Side-chain replacements in a minibinder against a PqqD family protein

The target is a PqqD family protein from Alphaproteobacteria.

Target sequence: MQDDVTIAAVTTDRLYRQKTRLLSASVGDQVIMMSVELGRYFNLNPVAGRIWQLLATPCSLDRIVAELAPIYDAPEETIRAEAAHFLTRLEGEGLLIVTAAGEG

Starting binder: QKFDFYDFLQIFDDEDKAFVKELNKILRKFREAFRERGSISEKEFEEAQKDFREILQKLAKKIDFFIFD

Backbone model:
Amino acid sequence: MQDDVTIAAVTTDRLYRQKTRLLSASVGDQVIMMSVELGRYFNLNPVAGRIWQLLATPCSLDRIVAELAPIYDAPEETIRAEAAHFLTRLEGEGLLIVTAAGEG
Amino acid sequence: QKFDFYDFLQIFDDEDKAFVKELNKILRKFREAFRERGSISEKEFEEAQKDFREILQKLAKKIDFFIFD
């Protein structure tokens, strides 16, 4: 991708992945998680669970959108907005490790 | 498939869900160890993960979707 002029006016690429030491289990079509550190429980719906599964390895928002778009019947921009909002919520809860792509 | 963007993430504790009280009892030793030491060992985490999965799967079989109504 060589469009820094356009993208640099918007965002820096970020790689997201699951924080370690989180307990997780699938229950029906939901994922239940528990942070031993925080002592807090989380429930992810099926779409969120699929995103969470992708985050088992470092993953950018672009990659998340690319993986979800062929599966779901929503506009790509809607998928991107909702996934970004979800990642922000996960980060705010201390559930993610986030690094800048090509930066430390 | 439908992209369901409602309620991606719910946060809860034992006041919200009865199954959490059971989980807290089983997981108490791991949480206490973390509070005292600032960490738990890999073996302790694996044991906690096994217990967590077993209890939730058992609850899911007895009360389908009890957690989500």

All structures, and all judgments of whether binding rises, falls or holds, are computed rather than measured.

Design 1. Carrying F12P, the binder is predicted to attach less firmly than the template, the best design so far and here the starting binder. Binder Phe12 forms a backbone hydrogen bond with target Tyr41 and lies against Tyr41, Phe42 and Asn43. Proline keeps only the Tyr41 contact. It has no amide hydrogen to donate, which probably explains the lost bond.

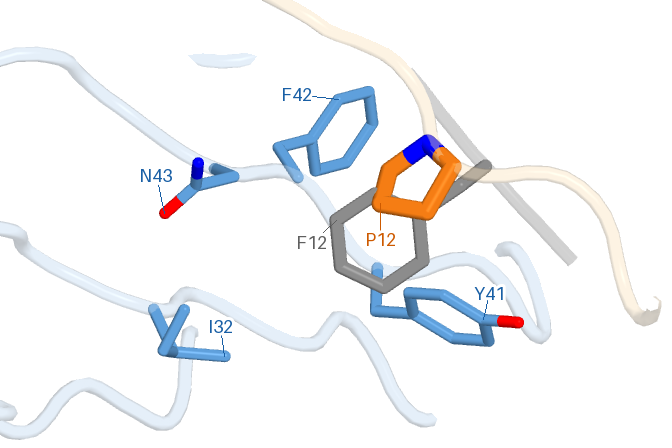
F12P, with the old side chain in gray, the new one in orange and target Ile32, Tyr41, Phe42 and Asn43 in blue. Throughout, dashed lines are the polar contacts of just the one model drawn; the text follows the consensus of the predictions, so the two can differ.

Design 2. Checked in silico, F3K looks like a large downgrade. Binder Phe3 sits in a loop, its ring among target Val47, Tyr72, Ala74, Ile79 and Glu82. Lysine finds no lasting contact, the binder shifts, and its Gln1 loses target Ile71 and Tyr72. This mostly nonpolar site seems to suit a ring better than a charged chain.

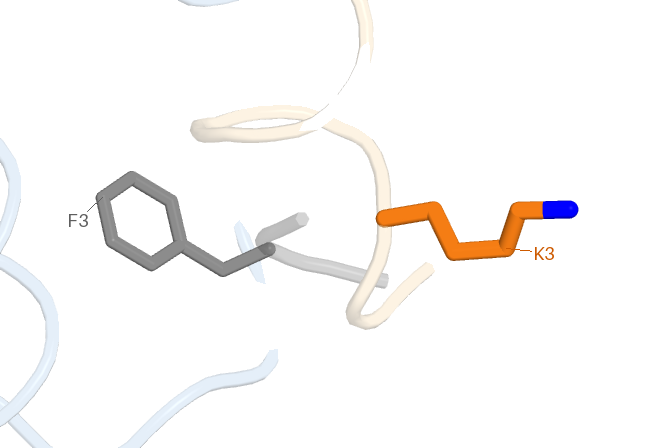
F3K, with the old binder laid onto the new pose and no target residue near enough to draw.

Design 3. Introduced into the binder's second helix, A48G is a major predicted setback. The alanine methyl touches target Leu23, and with glycine the binder cannot be placed reliably. Losing that contact and loosening the helix may both contribute.

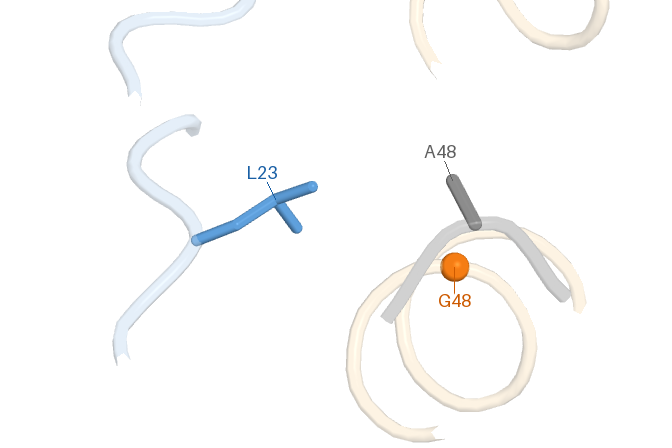
A48G beside target Leu23.

Design 4. If Q10K, F12P and Q49N are introduced, the predicted verdict is impairment. Binder positions 10 and 12 lose their backbone hydrogen bonds with target Asn43 and Tyr41. The shorter binder Asn49 still meets target Leu23 but loses the glutamine's hydrogen bond to the Ser24 backbone. F12P is unfavorable alone and may account for much of this.

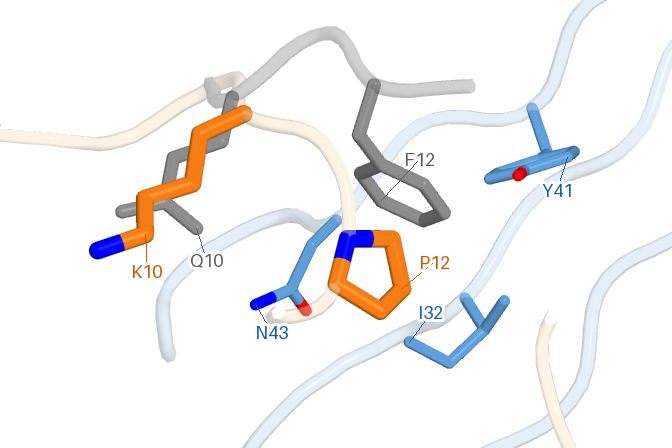
F12P and Q10K near target Ile32, Tyr41 and Asn43.

Design 5. Computed for R53Q: essentially unaltered binding. In the binder's second helix, glutamine donates a hydrogen bond to the target Ser24 backbone and touches Ala25, just as arginine does. The positive charge appears dispensable. The template stays the same.

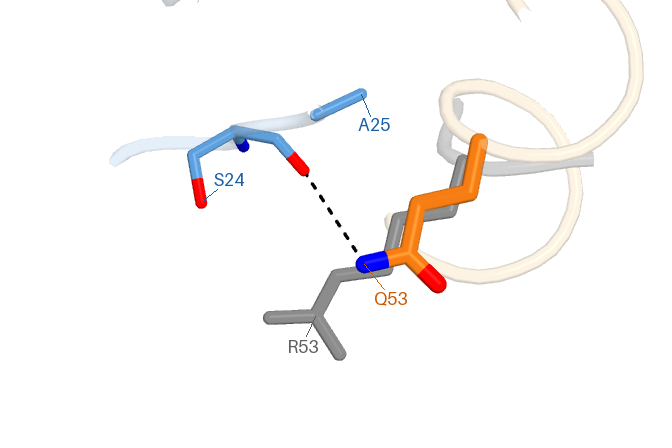
R53Q beside target Ser24 and Ala25.

Design 6. Carrying L9M, Q49N and L56V, the binder is expected to attach less firmly. On the binder's strand, Met9 keeps the leucine's contacts with target Phe42, Leu44, Phe86 and Arg89 and adds Leu90. Binder Asn49 retains its hydrogen bond this time, while Val56 loses target Val27. The individual effects cannot be separated here.

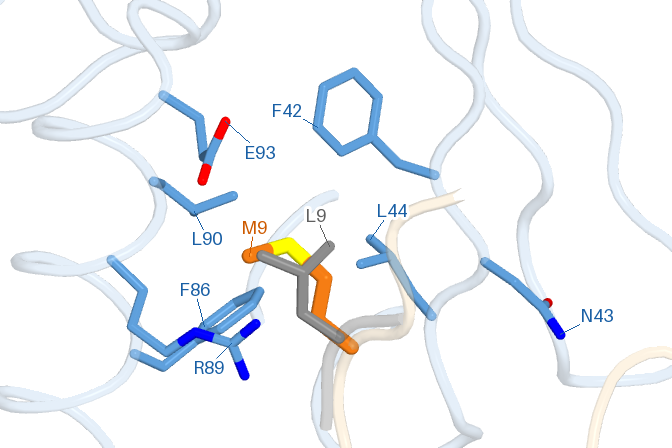
L9M among target Phe42, Leu44, Phe86, Arg89 and Leu90.

Design 7. Checked in silico, F3K with F30Y and L56V looks like a downgrade. Binder Lys3 again makes no stable contact, and Val56 keeps target Ala25 but loses Val27 and Ile32. Binder Tyr30, like the phenylalanine, only grazes target Val36. The contacts do not explain why this combination fares less badly than F3K alone.

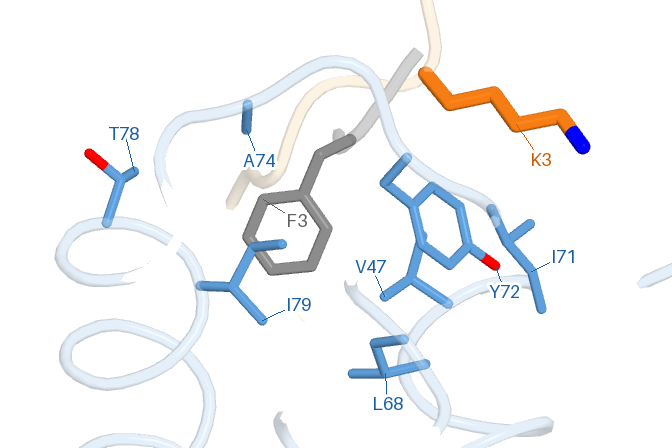
F3K near target Val47, Tyr72, Ala74 and Ile79.

Design 8. Introduced together, F3I, Q10Y and F34H are a predicted setback. Binder Ile3 reaches target Val47 and Tyr72 but not Ala74, Ile79 or Glu82, suggesting that a smaller nonpolar group underfills the site. Binder Tyr10 keeps the backbone bond with target Asn43 and adds contact there. Binder His34 only brushes target Val36 and Glu37, where phenylalanine rests closely.

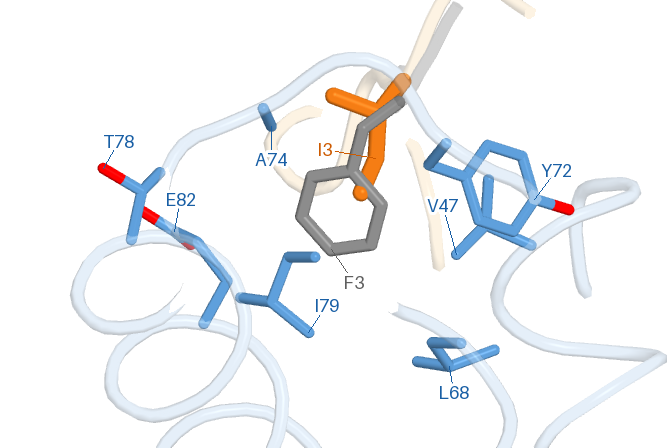
F3I near target Val47, Tyr72, Ala74, Ile79 and Glu82.

Design 9. If L56V is introduced alone, the computed verdict is impairment. From the second helix, binder Leu56 spans target Ala25, Val27 and Ile32, and valine loses Ile32. In each design containing it, valine misses part of this nonpolar patch, so it is probably too short.

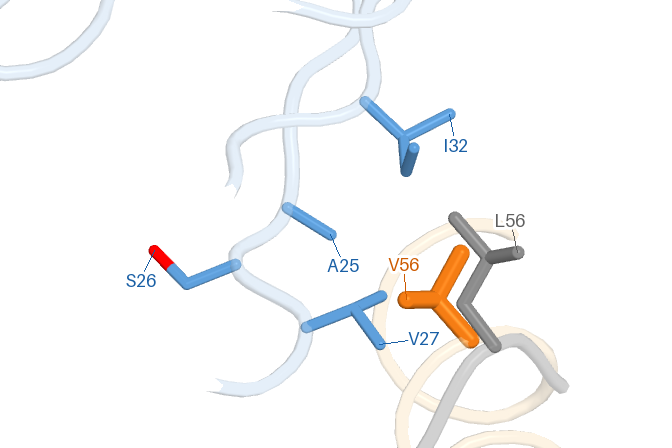
L56V beside target Ala25, Val27 and Ile32.

Design 10. Computed for Q1R, L9E and F34K: much weaker binding. The binder shifts, and its Arg1 gives up the backbone bonds with target Ile71 and Asp73. Binder Glu9 and Lys34 hold no persistent contacts. Placing a carboxylate among target Phe42, Leu44 and Phe86 is plausibly costly, though none of these replacements is isolated.

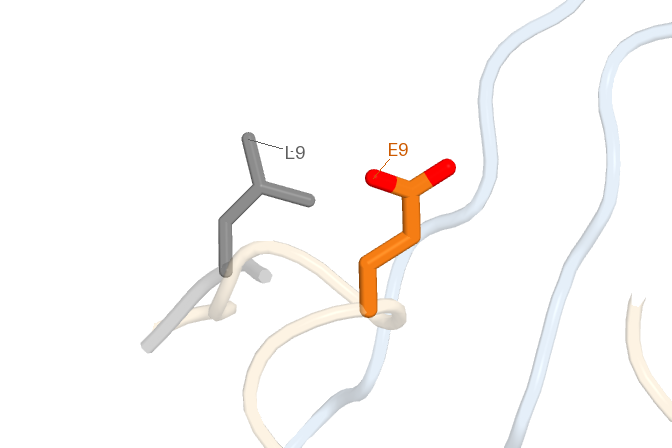
L9E, with the old binder laid onto the new pose and no target residue near enough to draw.

Design 11. Carrying F5L, Y6R and R53Q, the binder is predicted to attach more firmly. Binder Phe5 touches only target Glu82, whereas Leu5 also reaches Val47 and Ala48. Binder Phe8 leaves those three residues for target His85 and Arg89. Binder Arg6 keeps the backbone bond to target Asn45, and Gln53 keeps its contacts. Since R53Q is neutral alone, the gain probably comes from the loop replacements. All three enter the template.

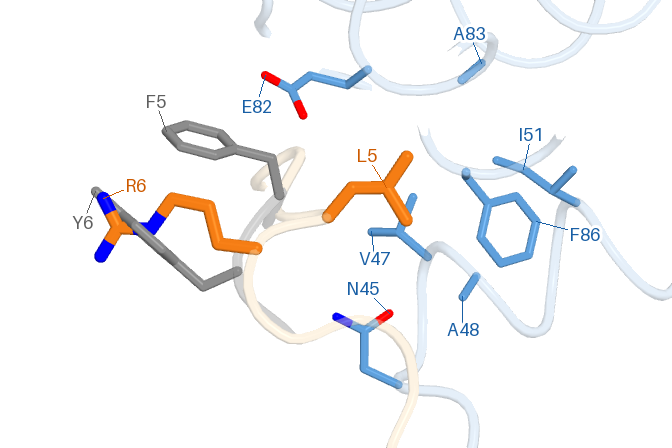
F5L and Y6R near target Asn45, Val47, Ala48 and Glu82.

Design 12. Checked in silico, F8G looks like an upgrade. The binder gives up the ring's contacts with target His85, Phe86 and Arg89 but keeps the backbone bond with Asn45, and its Leu9 gains Phe86. With Leu5 in the ring's former place, glycine may relieve crowding or let the loop bend more easily. F8G joins the template.

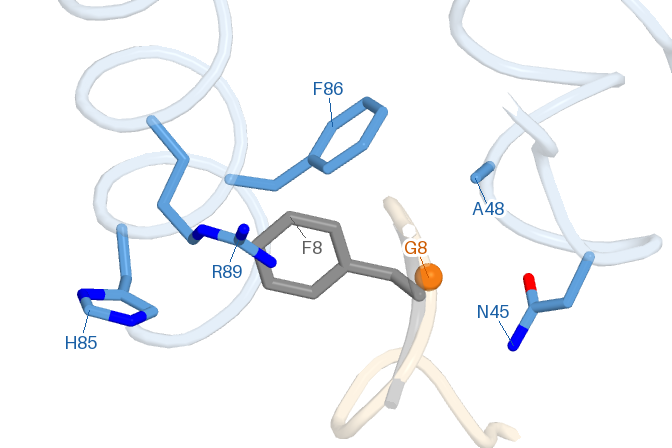
F8G near target Asn45, His85, Phe86 and Arg89.

Design 13. Introduced together, Q1V, E42F and A48Y are a severe predicted setback. Binder Val1 keeps target Tyr72 and Asp73 but loses Ile71, and binder Phe42 loses the glutamate's faint contact with target Arg21. Despite its size, binder Tyr48 makes less contact with target Leu23 than alanine does. It may not fit, although the other replacements could share responsibility.

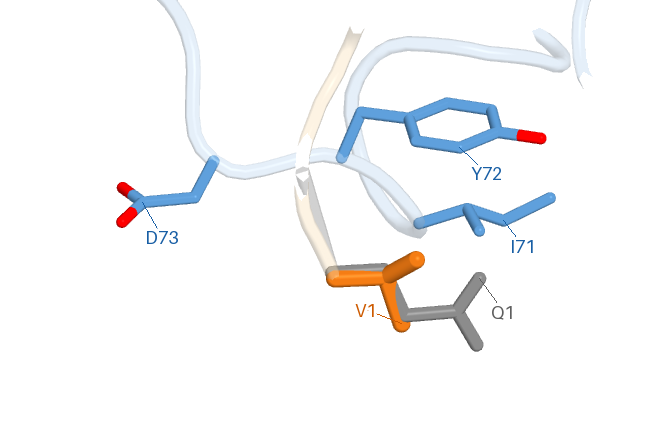
Q1V beside target Ile71, Tyr72 and Asp73.

Design 14. If L23Y, A48R and L56F are introduced, the predicted verdict is severe impairment. Binder Tyr23 still meets target Tyr41, and binder Phe56 still covers target Ala25, Val27 and Ile32. Binder Arg48 scarcely reaches target Leu23. Taken with the glycine and tyrosine variants, this suggests that position 48 needs a small, helix-favoring residue.

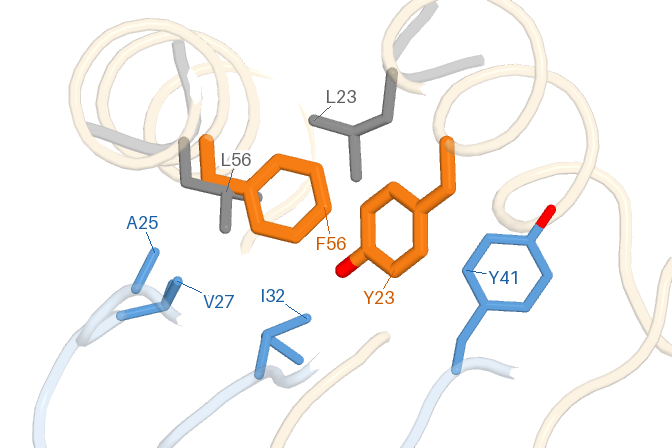
L56F and L23Y near target Ala25, Val27, Ile32 and Tyr41.

Design 15. Computed for Q10K, N24K and F30Y: tighter binding. Binder Lys10 preserves the backbone bond with target Asn43. In the binder's first helix, Lys24 lies along target Tyr41 in place of the asparagine's hydrogen bond, and Tyr30 settles against target Val36. Binder Asp13 also gains a salt bridge with target Arg40. No single replacement can be credited, and all three enter the template.

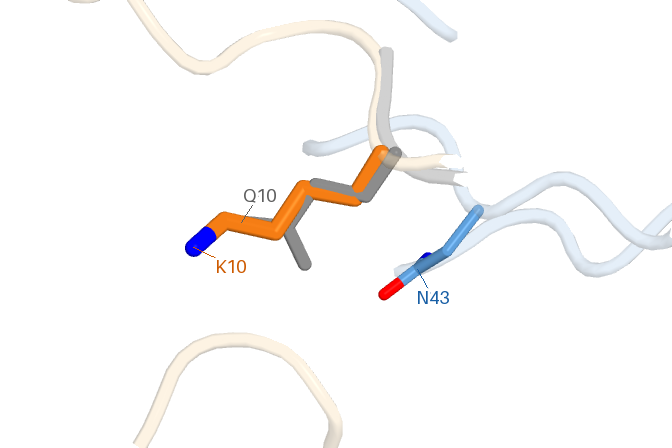
Q10K beside target Asn43.

Design 16. Carrying L5F, F12P and Q49N, the binder is expected to attach less firmly. Binder Leu5 by now touches target Val47, Ala48, Ile51, Glu82, Ala83 and Phe86, and phenylalanine keeps all but Ala83. Binder Pro12 loses target Ile32 and the Tyr41 backbone bond, while Asn49 loses the bond to target Ser24. With F12P present, this says little about position 5.

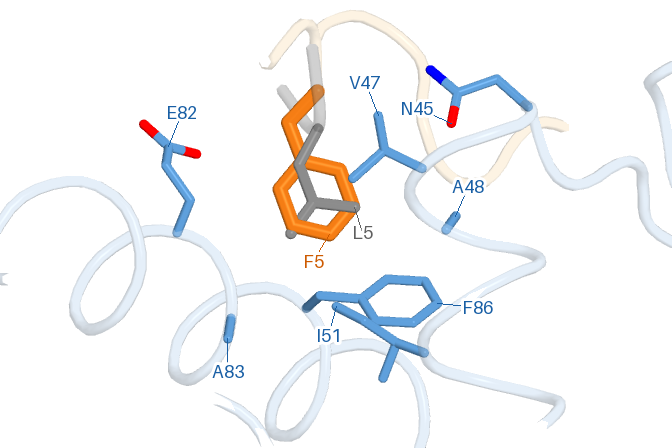
L5F among target Val47, Ala48, Ile51, Glu82, Ala83 and Phe86.

Design 17. Checked in silico, G8L looks like a large downgrade. Binder Leu8 gains target Val47, Ala48 and Phe86 but loses the backbone bond with Asn45, while binder Leu5 loses target Ala48, Ile51 and Ala83. The two leucines appear to compete for one pocket, consistent with the benefit of removing Phe8.

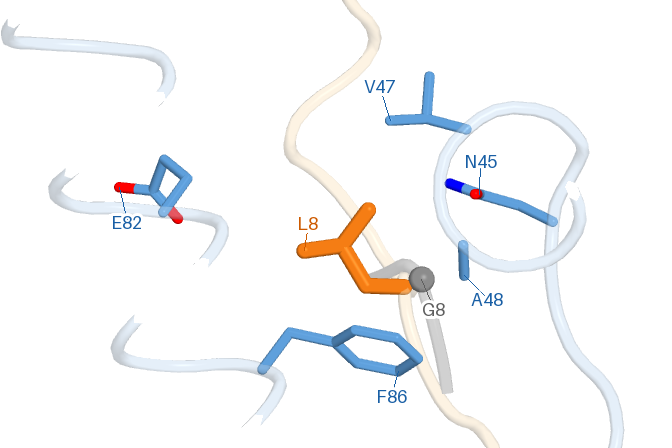
G8L near target Asn45, Val47, Ala48 and Phe86.

The best binder is design 15, which carries F5L, Y6R, F8G, Q10K, N24K, F30Y and R53Q. It is predicted to bind far better than the starting binder, and its interface is modelled with confidence.

Final binder: QKFDLRDGLKIFDDEDKAFVKELKKILRKYREAFRERGSISEKEFEEAQKDFQEILQKLAKKIDFFIFD

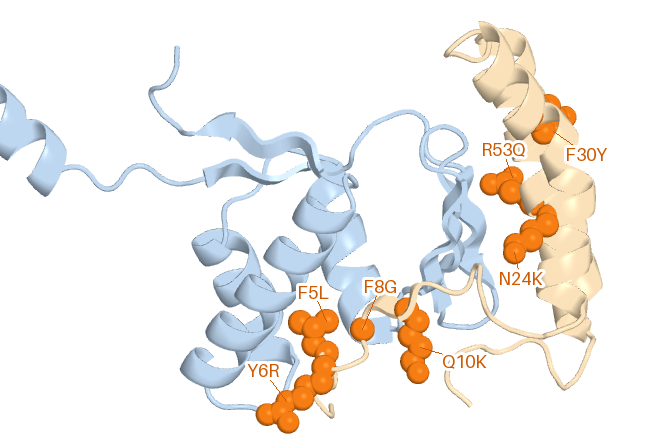
The final complex, with the target in pale blue, the binder in pale orange and side chains that differ from the start as orange spheres.

Against this target, the predictions favor nonpolar anchors held along a hydrogen-bonded backbone. Binder Phe3 supplies a ring between target Val47, Tyr72 and Ile79, Leu5 fills the pocket by target Ala48 and Ile51, and Leu9 covers target Phe42, Leu44 and Phe86. Binder Gly8 appears to leave Leu5 room. The backbones of binder residues 8, 10 and 12 pair with target Asn45, Asn43 and Tyr41.

On the binder's helices, the predictions favor alanine at 48 against target Leu23, leucine over valine at 56, and a hydrogen-bond donor at 53, where glutamine and arginine serve equally. Binder Phe34, Phe45 and Phe52 add aromatic contacts, though none is tested alone. The final model also has salt bridges from binder Arg6, Asp13 and Glu42 to target Glu82, Arg40 and Arg21, respectively.

The predictions disfavor lysine at binder position 3, proline at 12, glycine at 48, and a bulky residue at 8 when Leu5 is present. Designs with several replacements also caution, less conclusively, against charge at 9 or 34 and large side chains at 48.